Mutating a minibinder against programmed cell death protein 5

The binder covered one face of a long helix near the N-terminus of programmed cell death protein 5 from Stentor coeruleus, along with a neighboring helix end and loop. That surface mixes acidic and amide side chains with a greasy patch of methionine and leucine, and has basic residues at one edge. All structures and binding effects here came from computation rather than experiment.

Target sequence: MEQFTNPEIKRMQEENAKAAEEQREMLLTQILTPQAKERLGRVALVKEEKAREVEKTLLTLAMNRQLPGKVSEDQLIAMLEKAETSQKSLKIVRRKGFDSDSDDLEGL

Starting binder: SSRRRSSRSRRNRRLYRRLFRRLKRLYRSIQRALRRMKKGGGSDEEEIEYLEQQVENIKILIDIAEDLNDGDLPQLQRIIRFARRLLRRLRARQ

Co-folded model of the target and the binder:
């Protein structure tokens, strides 16, 4: 990266960030029904952090090909409610989401 | 009126399949352009890794669209437009 000037590096970073956001939006549009997508947008206006957490979960599942079909509005609401009622959701994510998928012998 | 809906639906499915084949061809062109950019000794390894990630993300979008097979023309056209922009970026760096 030392061969690029500061304006060139900034332009490349802006281009990359814009492209990444566009791909995120395309993925979310593919994996959510239109109604679910609209609901998530409304939740993002009020509870931005919760919406971002659910988006990260959805994108991770999509990238790992663990979604059997589109996520409906009802399924999205259930995900949002689960995230709100479980203040210890960190334990659930660490124990269930990744360890069961990998099924690796980590020495345990 | 129901005949009009049925004819429009069949036309939309034919257009979707045609555009999907176009997208798959476009993806192959992107893969070739990425290989040429890497072979040309581009000195910016960080940018190469970023472009590789974008190419992989397009693969994921294509695979999901193929599995869904839902005829969503607007979404398919968005993916194609993004893929064209990515191909232009890759060719510009050759």
């Amino acid at each position: 990266m030392e061969q690029f000037t500061n304006p060139e590096i900034k332009r490349m970073q802006e281009e990359n960030a814009k492209a990444a956001e566009e791909q995120r939006e395309m993925l979310l549009t593919q994996i959510l029904t239109p109604q679910a997508k609209e609901r998530l947008g409304r939740v993002a206006l009020v509870k931005e952090e919760k919406a971002r957490e659910v988006e990260k979960t959805l994108l991770t599942l999509a990238m790992n090909r663990q979604l059997p079909g589109k996520v409906s509005e009802d399924q999205l609401i259930a995900m949002l409610e689960k995230a709100e009622t479980s203040q210890k959701s960190l334990k659930i994510v660490r124990r269930k989401g990744f360890d069961s998928d990998s099924d690796d012998l980590e020495g345990l | 009126s129901s005949r009009r809906r049925s004819s429009r639906s069949r036309r939309n499915r034919r257009l979707y399949r045609r555009l999907f084949r176009r997208l798959k061809r476009l993806y192959r062109s992107i893969q070739r352009a990425l290989r040429r950019m890497k072979k040309g000794g581009g000195s910016d390894e960080e940018e190469i890794e970023y472009l590789e990630q974008q190419v992989e993300n397009i693969k994921i979008l294509i695979d999901i669209a193929e599995d869904l097979n839902d005829g969503d023309l607007p979404q398919l056209q968005r993916i194609i437009r993004f893929a064209r922009r990515l191909l232009r970026r890759l060719r510009a760096r050759q």

The 94-residue binder met the target with its second and third helices. Each candidate was compared with the parent sequence, meaning the best design up to that point.

Introduced into the starting binder, I60Q/F82L produced a large loss in predicted binding. I60 in helix 2 had rested against target M63, while F82 in helix 3 had lain across target A19, E22, Q23 and M26. The candidate had no reliable docking arrangement. Making one hydrophobic contact polar while shrinking another may have removed too much nonpolar surface.

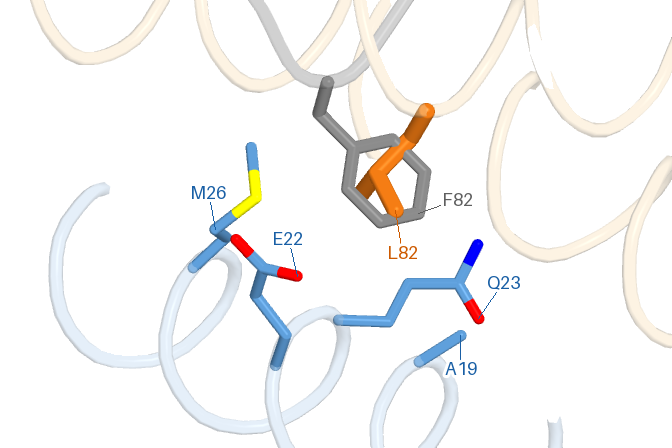
F82L beside target A19, E22, Q23 and M26, with the old side chain gray, the new one orange and target residues blue. These views use one predicted model apiece and draw its polar contacts as dashes; the description keeps to bonds found in a majority of the models.

Upon E47K/I79W, the modelled complex formed far less readily, with no dependable pose. E47 in helix 2 had hydrogen bonded to target N16, and I79 in helix 3 had only grazed target M26 and Q30. Lysine cannot accept a hydrogen bond as glutamate does, and tryptophan may have been too bulky for its spot.

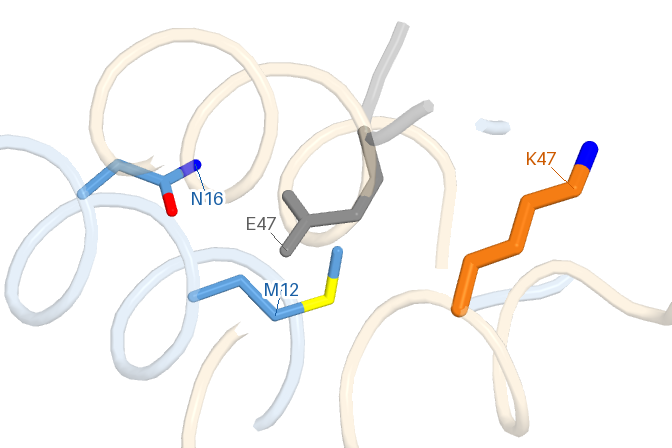
E47K overlaid on the parent's pose, near target M12 and N16.

With L61D/Q75T in place, predicted binding fell sharply and the binder could not be placed with confidence. L61 had sat against target M26 and L27, where a charged aspartate would be costly to bury. Q75 in helix 3 had hydrogen bonded to the backbone of target M26, a reach probably beyond the shorter threonine.

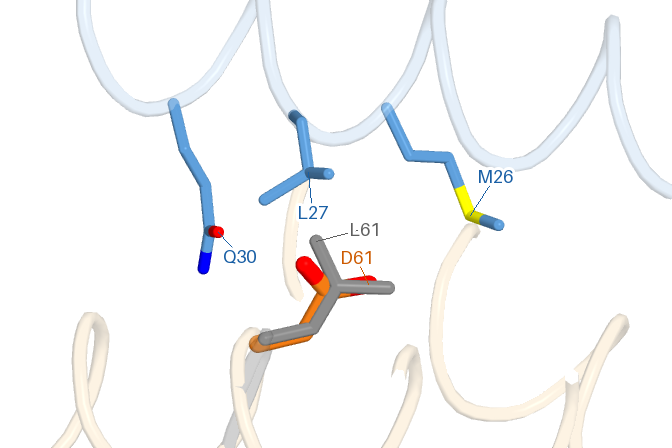
L61D overlaid on the parent's pose, by target M26, L27 and Q30.

In the next candidate, L68Q/F82L left the binder about as sticky as before in the prediction, and it was not kept. The pose shifted. At the end of helix 2, Q68 hydrogen bonded to target Q30, where leucine had leaned on target K70. L82 still touched target A19, E22 and Q23 but no longer M26. Binder N57 picked up target L27, while binder L61 and Q75 lost hydrogen bonds, so gains and losses may have cancelled. Leucine at 82 was evidently tolerable in this company.

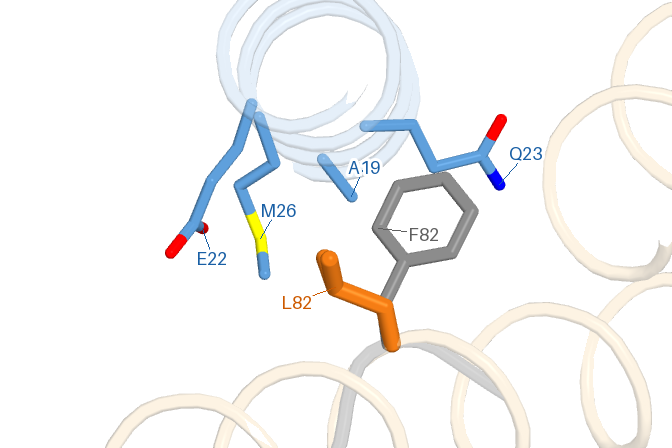
F82L with target A19, E22, Q23 and M26, the old binder superimposed on the new pose.

D44P/I64L produced a steep drop in computed binding and left no trustworthy pose. D44, in the loop before helix 2, had no lasting target contact, whereas I64 had packed against target Q30. Proline could have altered the start of the helix, or leucine's different branching could have fitted poorly; the contacts did not settle it.

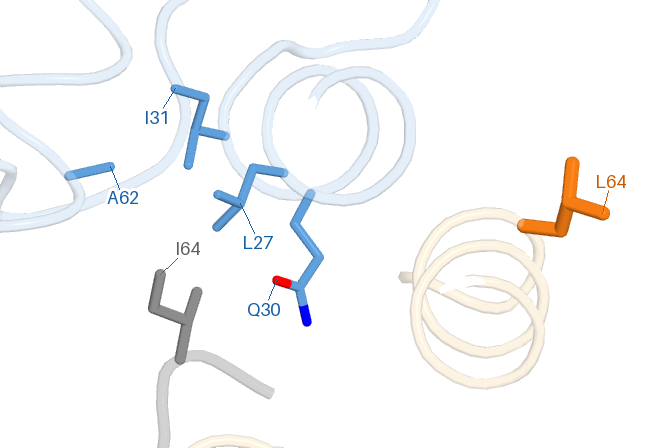
I64L overlaid on the parent's pose, among target L27, Q30, I31 and A62.

Upon E47Q/R85N, the complex was predicted to form much less readily, and its geometry was uncertain. Both mutations removed a charge. Glutamine might still have hydrogen bonded to target N16 as E47 did, but asparagine could not replace the salt bridge from R85 in helix 3 to target E22.

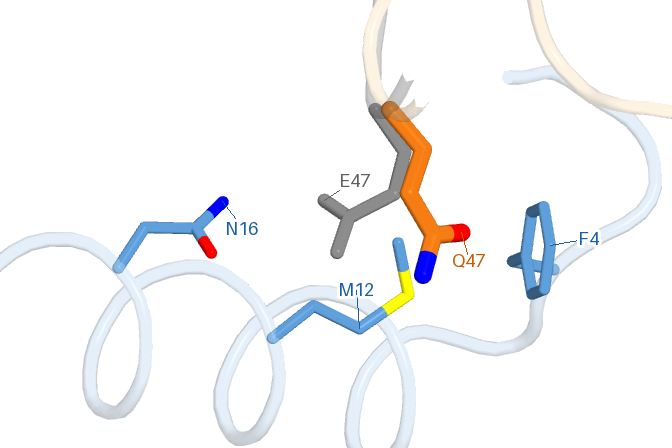
E47Q overlaid on the parent's pose, with target F4, M12 and N16.

With I60L/L68Q in place, predicted binding rose, and this candidate became the parent sequence. Where isoleucine had touched only target M63, L60 also reached L27 and A62. Q68 stayed against target K70 and added a hydrogen bond to the backbone of target Q30. Binder Q54 and N57 gained contacts with target N16 and L27, respectively, though binder K59 came near the like-charged target R65. Fuller coverage of the greasy patch and a polar anchor beside it plausibly both helped, but neither mutation was tested alone.

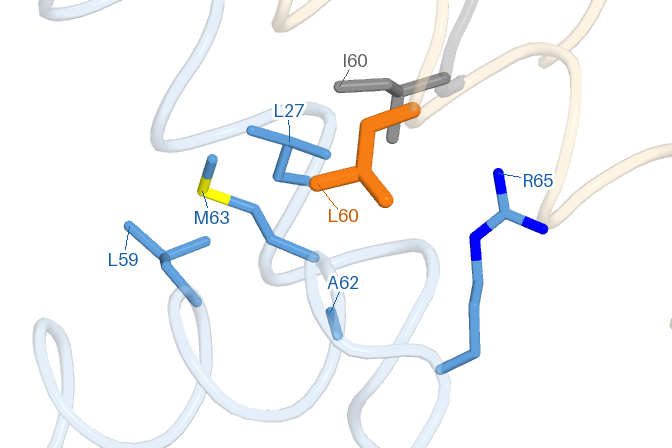
I60L among target L27, L59, A62, M63 and R65.

On this new parent, Q68S/F82Q made the binder far less sticky in the model, with no convincing pose. Serine was probably too short for the hydrogen bond from Q68 to the target Q30 backbone. Glutamine at 82, unlike the leucine tried earlier, offered a polar tip to the hydrophobic surface around target A19 and M26.

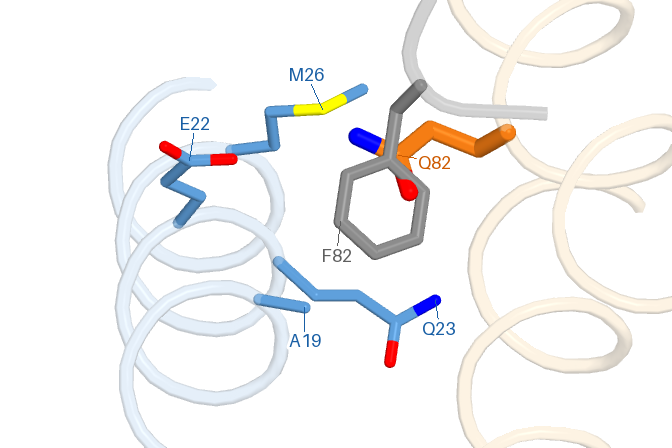
F82Q facing target A19, E22, Q23 and M26.

Introduced into the parent sequence, I79Q/R93E caused a large predicted loss, and no clear docking emerged. I79 had only skimmed target M26 and Q30, and R93, at the end of helix 3, had touched target M12. Such light contacts hardly explained the result, although I79 may have supported the binder's own fold.

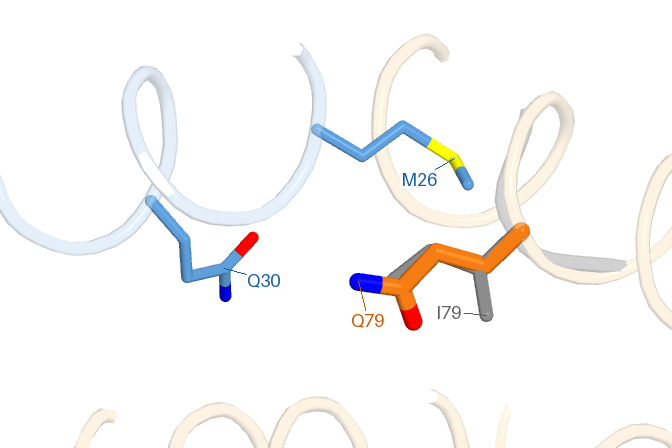
I79Q overlaid on the parent's pose, near target M26 and Q30.

Upon D63G/Q75L, the computed complex formed far less readily. G63 gave up the salt bridge between D63 and target R65, and glycine also tends to destabilize a helix. L75 packed against target M26 and Q30 but could not make glutamine's hydrogen bonds to them. Extra packing from binder I79 on target M26 apparently did not repay these polar losses.

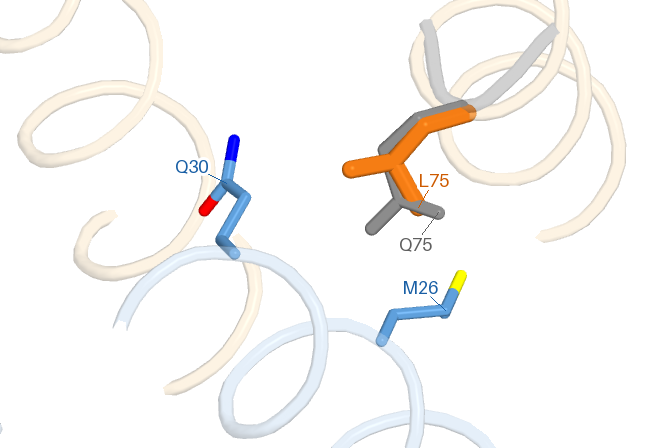
Q75L by target M26 and Q30, the old binder superimposed on the new pose.

With I64D/R85E in place, predicted binding fell heavily and no pose was credible. Aspartate put a charge where I64 had packed on target Q30, close to the greasy patch. Glutamate at 85 probably turned the attraction to target E22 into repulsion.

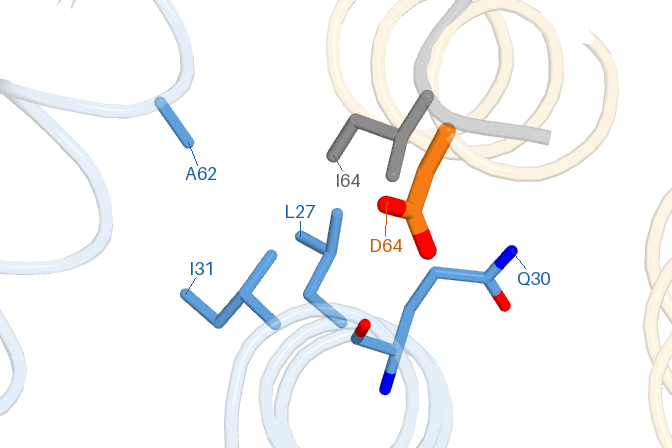
I64D overlaid on the parent's pose, among target L27, Q30, I31 and A62.

Q68S/R89H rendered the binder much less sticky by prediction, and the pose moved. S68 held no steady contact, losing target Q30 and K70. In helix 3, R89 had formed a salt bridge with target E15 and a hydrogen bond with N16, whereas H89 merely touched target Q13. Binder E47 and Y50 also lost contacts with N16. Shorter side chains seemed to loosen both ends of the interface, despite a salt bridge gained between binder D67 and target R65.

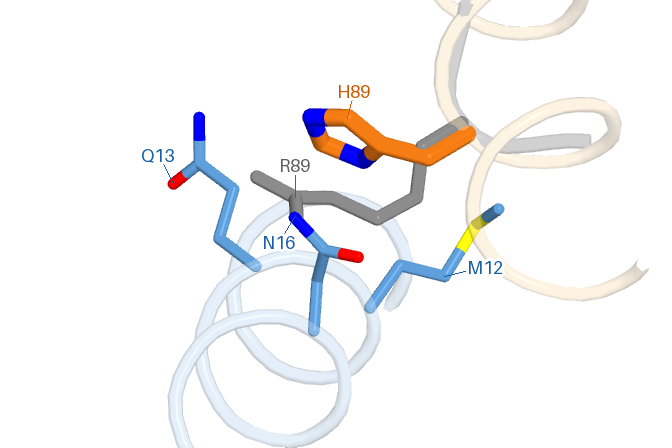
R89H near target M12, Q13 and N16, the old binder superimposed on the new pose.

R78E/R85L produced a large loss in modelled binding, leaving the binder without a well-defined position. R78 in helix 3 had lain against target M26, and R85 had paired with target E22. Removing both positive charges and adding a negative one likely suited this acidic stretch poorly.

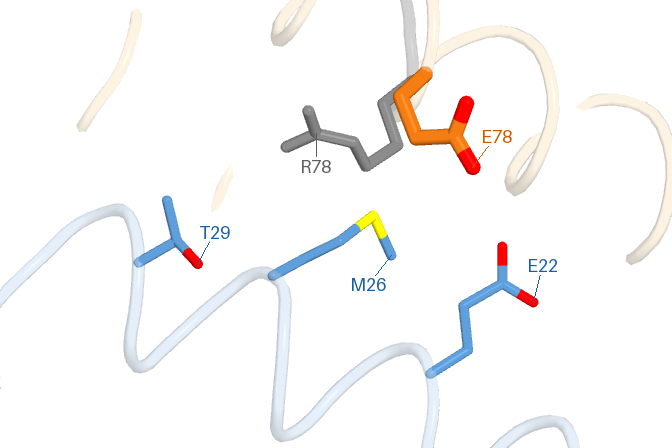
R78E overlaid on the parent's pose, with target E22, M26 and T29.

Upon G42S/Q54R, the complex was predicted to form more readily, and both mutations were carried forward. Loop position 42 made no steady target contact before or after. In helix 2, R54 gave up glutamine's hydrogen bond to target N16 but kept the contacts with Q23, added a hydrogen bond to it and packed on A20. Arginine's long stem and polar tip suit such a pairing of a small nonpolar residue and an amide. Binder Y50 regained its hydrogen bond to the target N16 backbone, while binder R89 lost its salt bridge to target E15. The contacts pointed toward R54, though an effect of S42 on the loop could not be excluded.

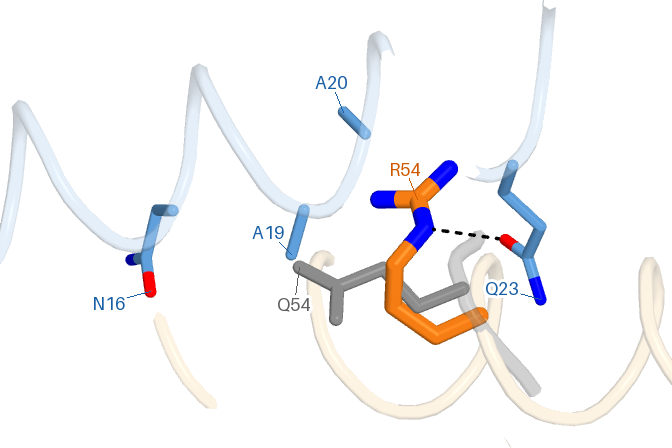
Q54R alongside target N16, A19, A20 and Q23.

With Q53Y/Q75W added to that parent, computed binding fell a long way. Q53 in helix 2 had just brushed target Q23, and tyrosine only brushed target R24, K56 and L59. W75 lay on target M26 but lost the hydrogen bonds to its backbone and to Q30, while binder Y50 came away from target N16. The larger rings seemed to add little packing in return.

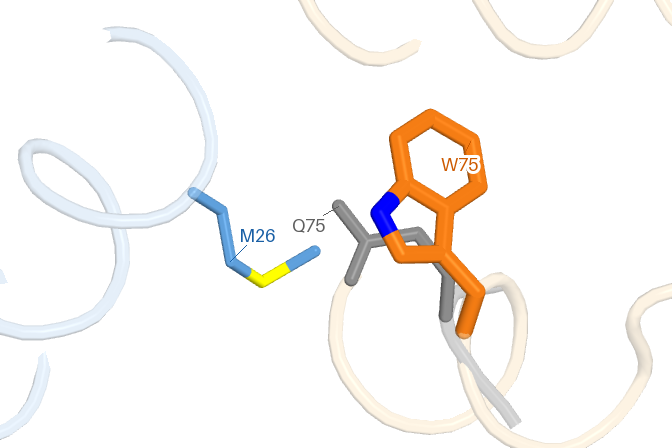
Q75W against target M26, the old binder superimposed on the new pose.

N57F/I64T made the binder less sticky in the prediction, a plain loss but not a drastic one. F57 extended its packing to target R24 and L59 but lacked asparagine's hydrogen bond to Q23. T64 kept target Q30 and traded I31 for L27, and binder Q68 lost its hydrogen bond to the Q30 backbone. Wider contact apparently did not make up for the missing hydrogen bonds.

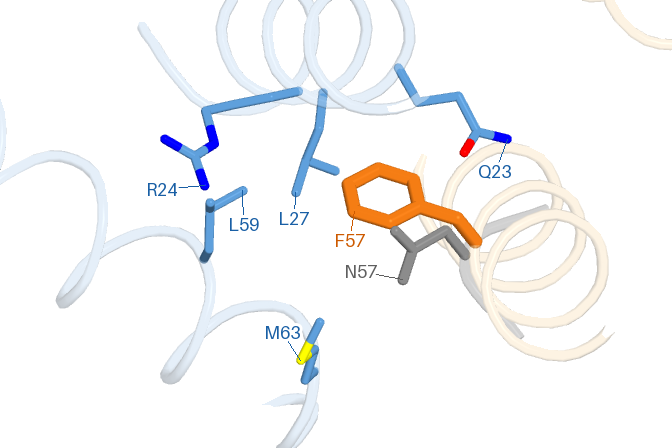
N57F among target Q23, R24, L27, L59 and M63.

The best design overall carried G42S/Q54R/I60L/L68Q. It was predicted to bind far better than the starting binder, with a confidently modelled interface.

Final binder: SSRRRSSRSRRNRRLYRRLFRRLKRLYRSIQRALRRMKKGGSSDEEEIEYLEQRVENIKLLIDIAEDQNDGDLPQLQRIIRFARRLLRRLRARQ

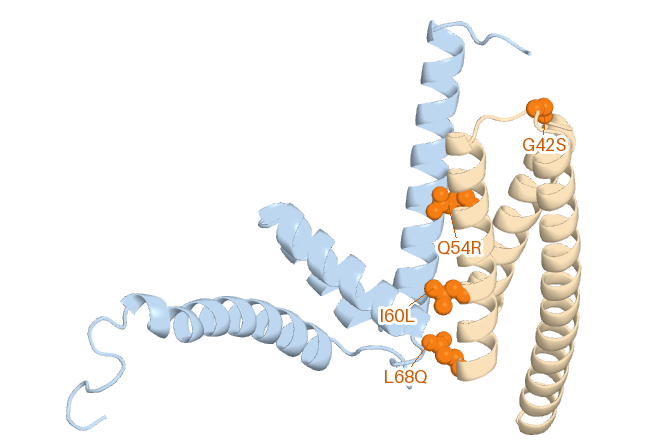
The whole final complex, with the target pale blue, the binder pale orange and the side chains that differ from the start as orange spheres.

Since the mutations came in pairs, the lessons for single positions remain inferences. The predictions favored a hydrophobic center, with binder L60, L61 and I64 covering target M26, L27, I31 and M63, and F82 spanning target A19 to M26. Around it they favored polar side chains of the right reach: binder E47, Y50 and R89 at target N16, R54 and N57 at target Q23, and Q68 and Q75 at target Q30 and the nearby backbone. Complementary charges completed the site, with binder R85 facing target E22 and binder D63 facing target R65.

The predictions disfavored candidates that put charged or polar groups into the hydrophobic center, removed those salt bridges, shortened Q68, or traded the hydrogen bonds of N57 and Q75 for greasy bulk. Every candidate that replaced binder I64, Q75 or R85 fared worse, so those residues look best left in place.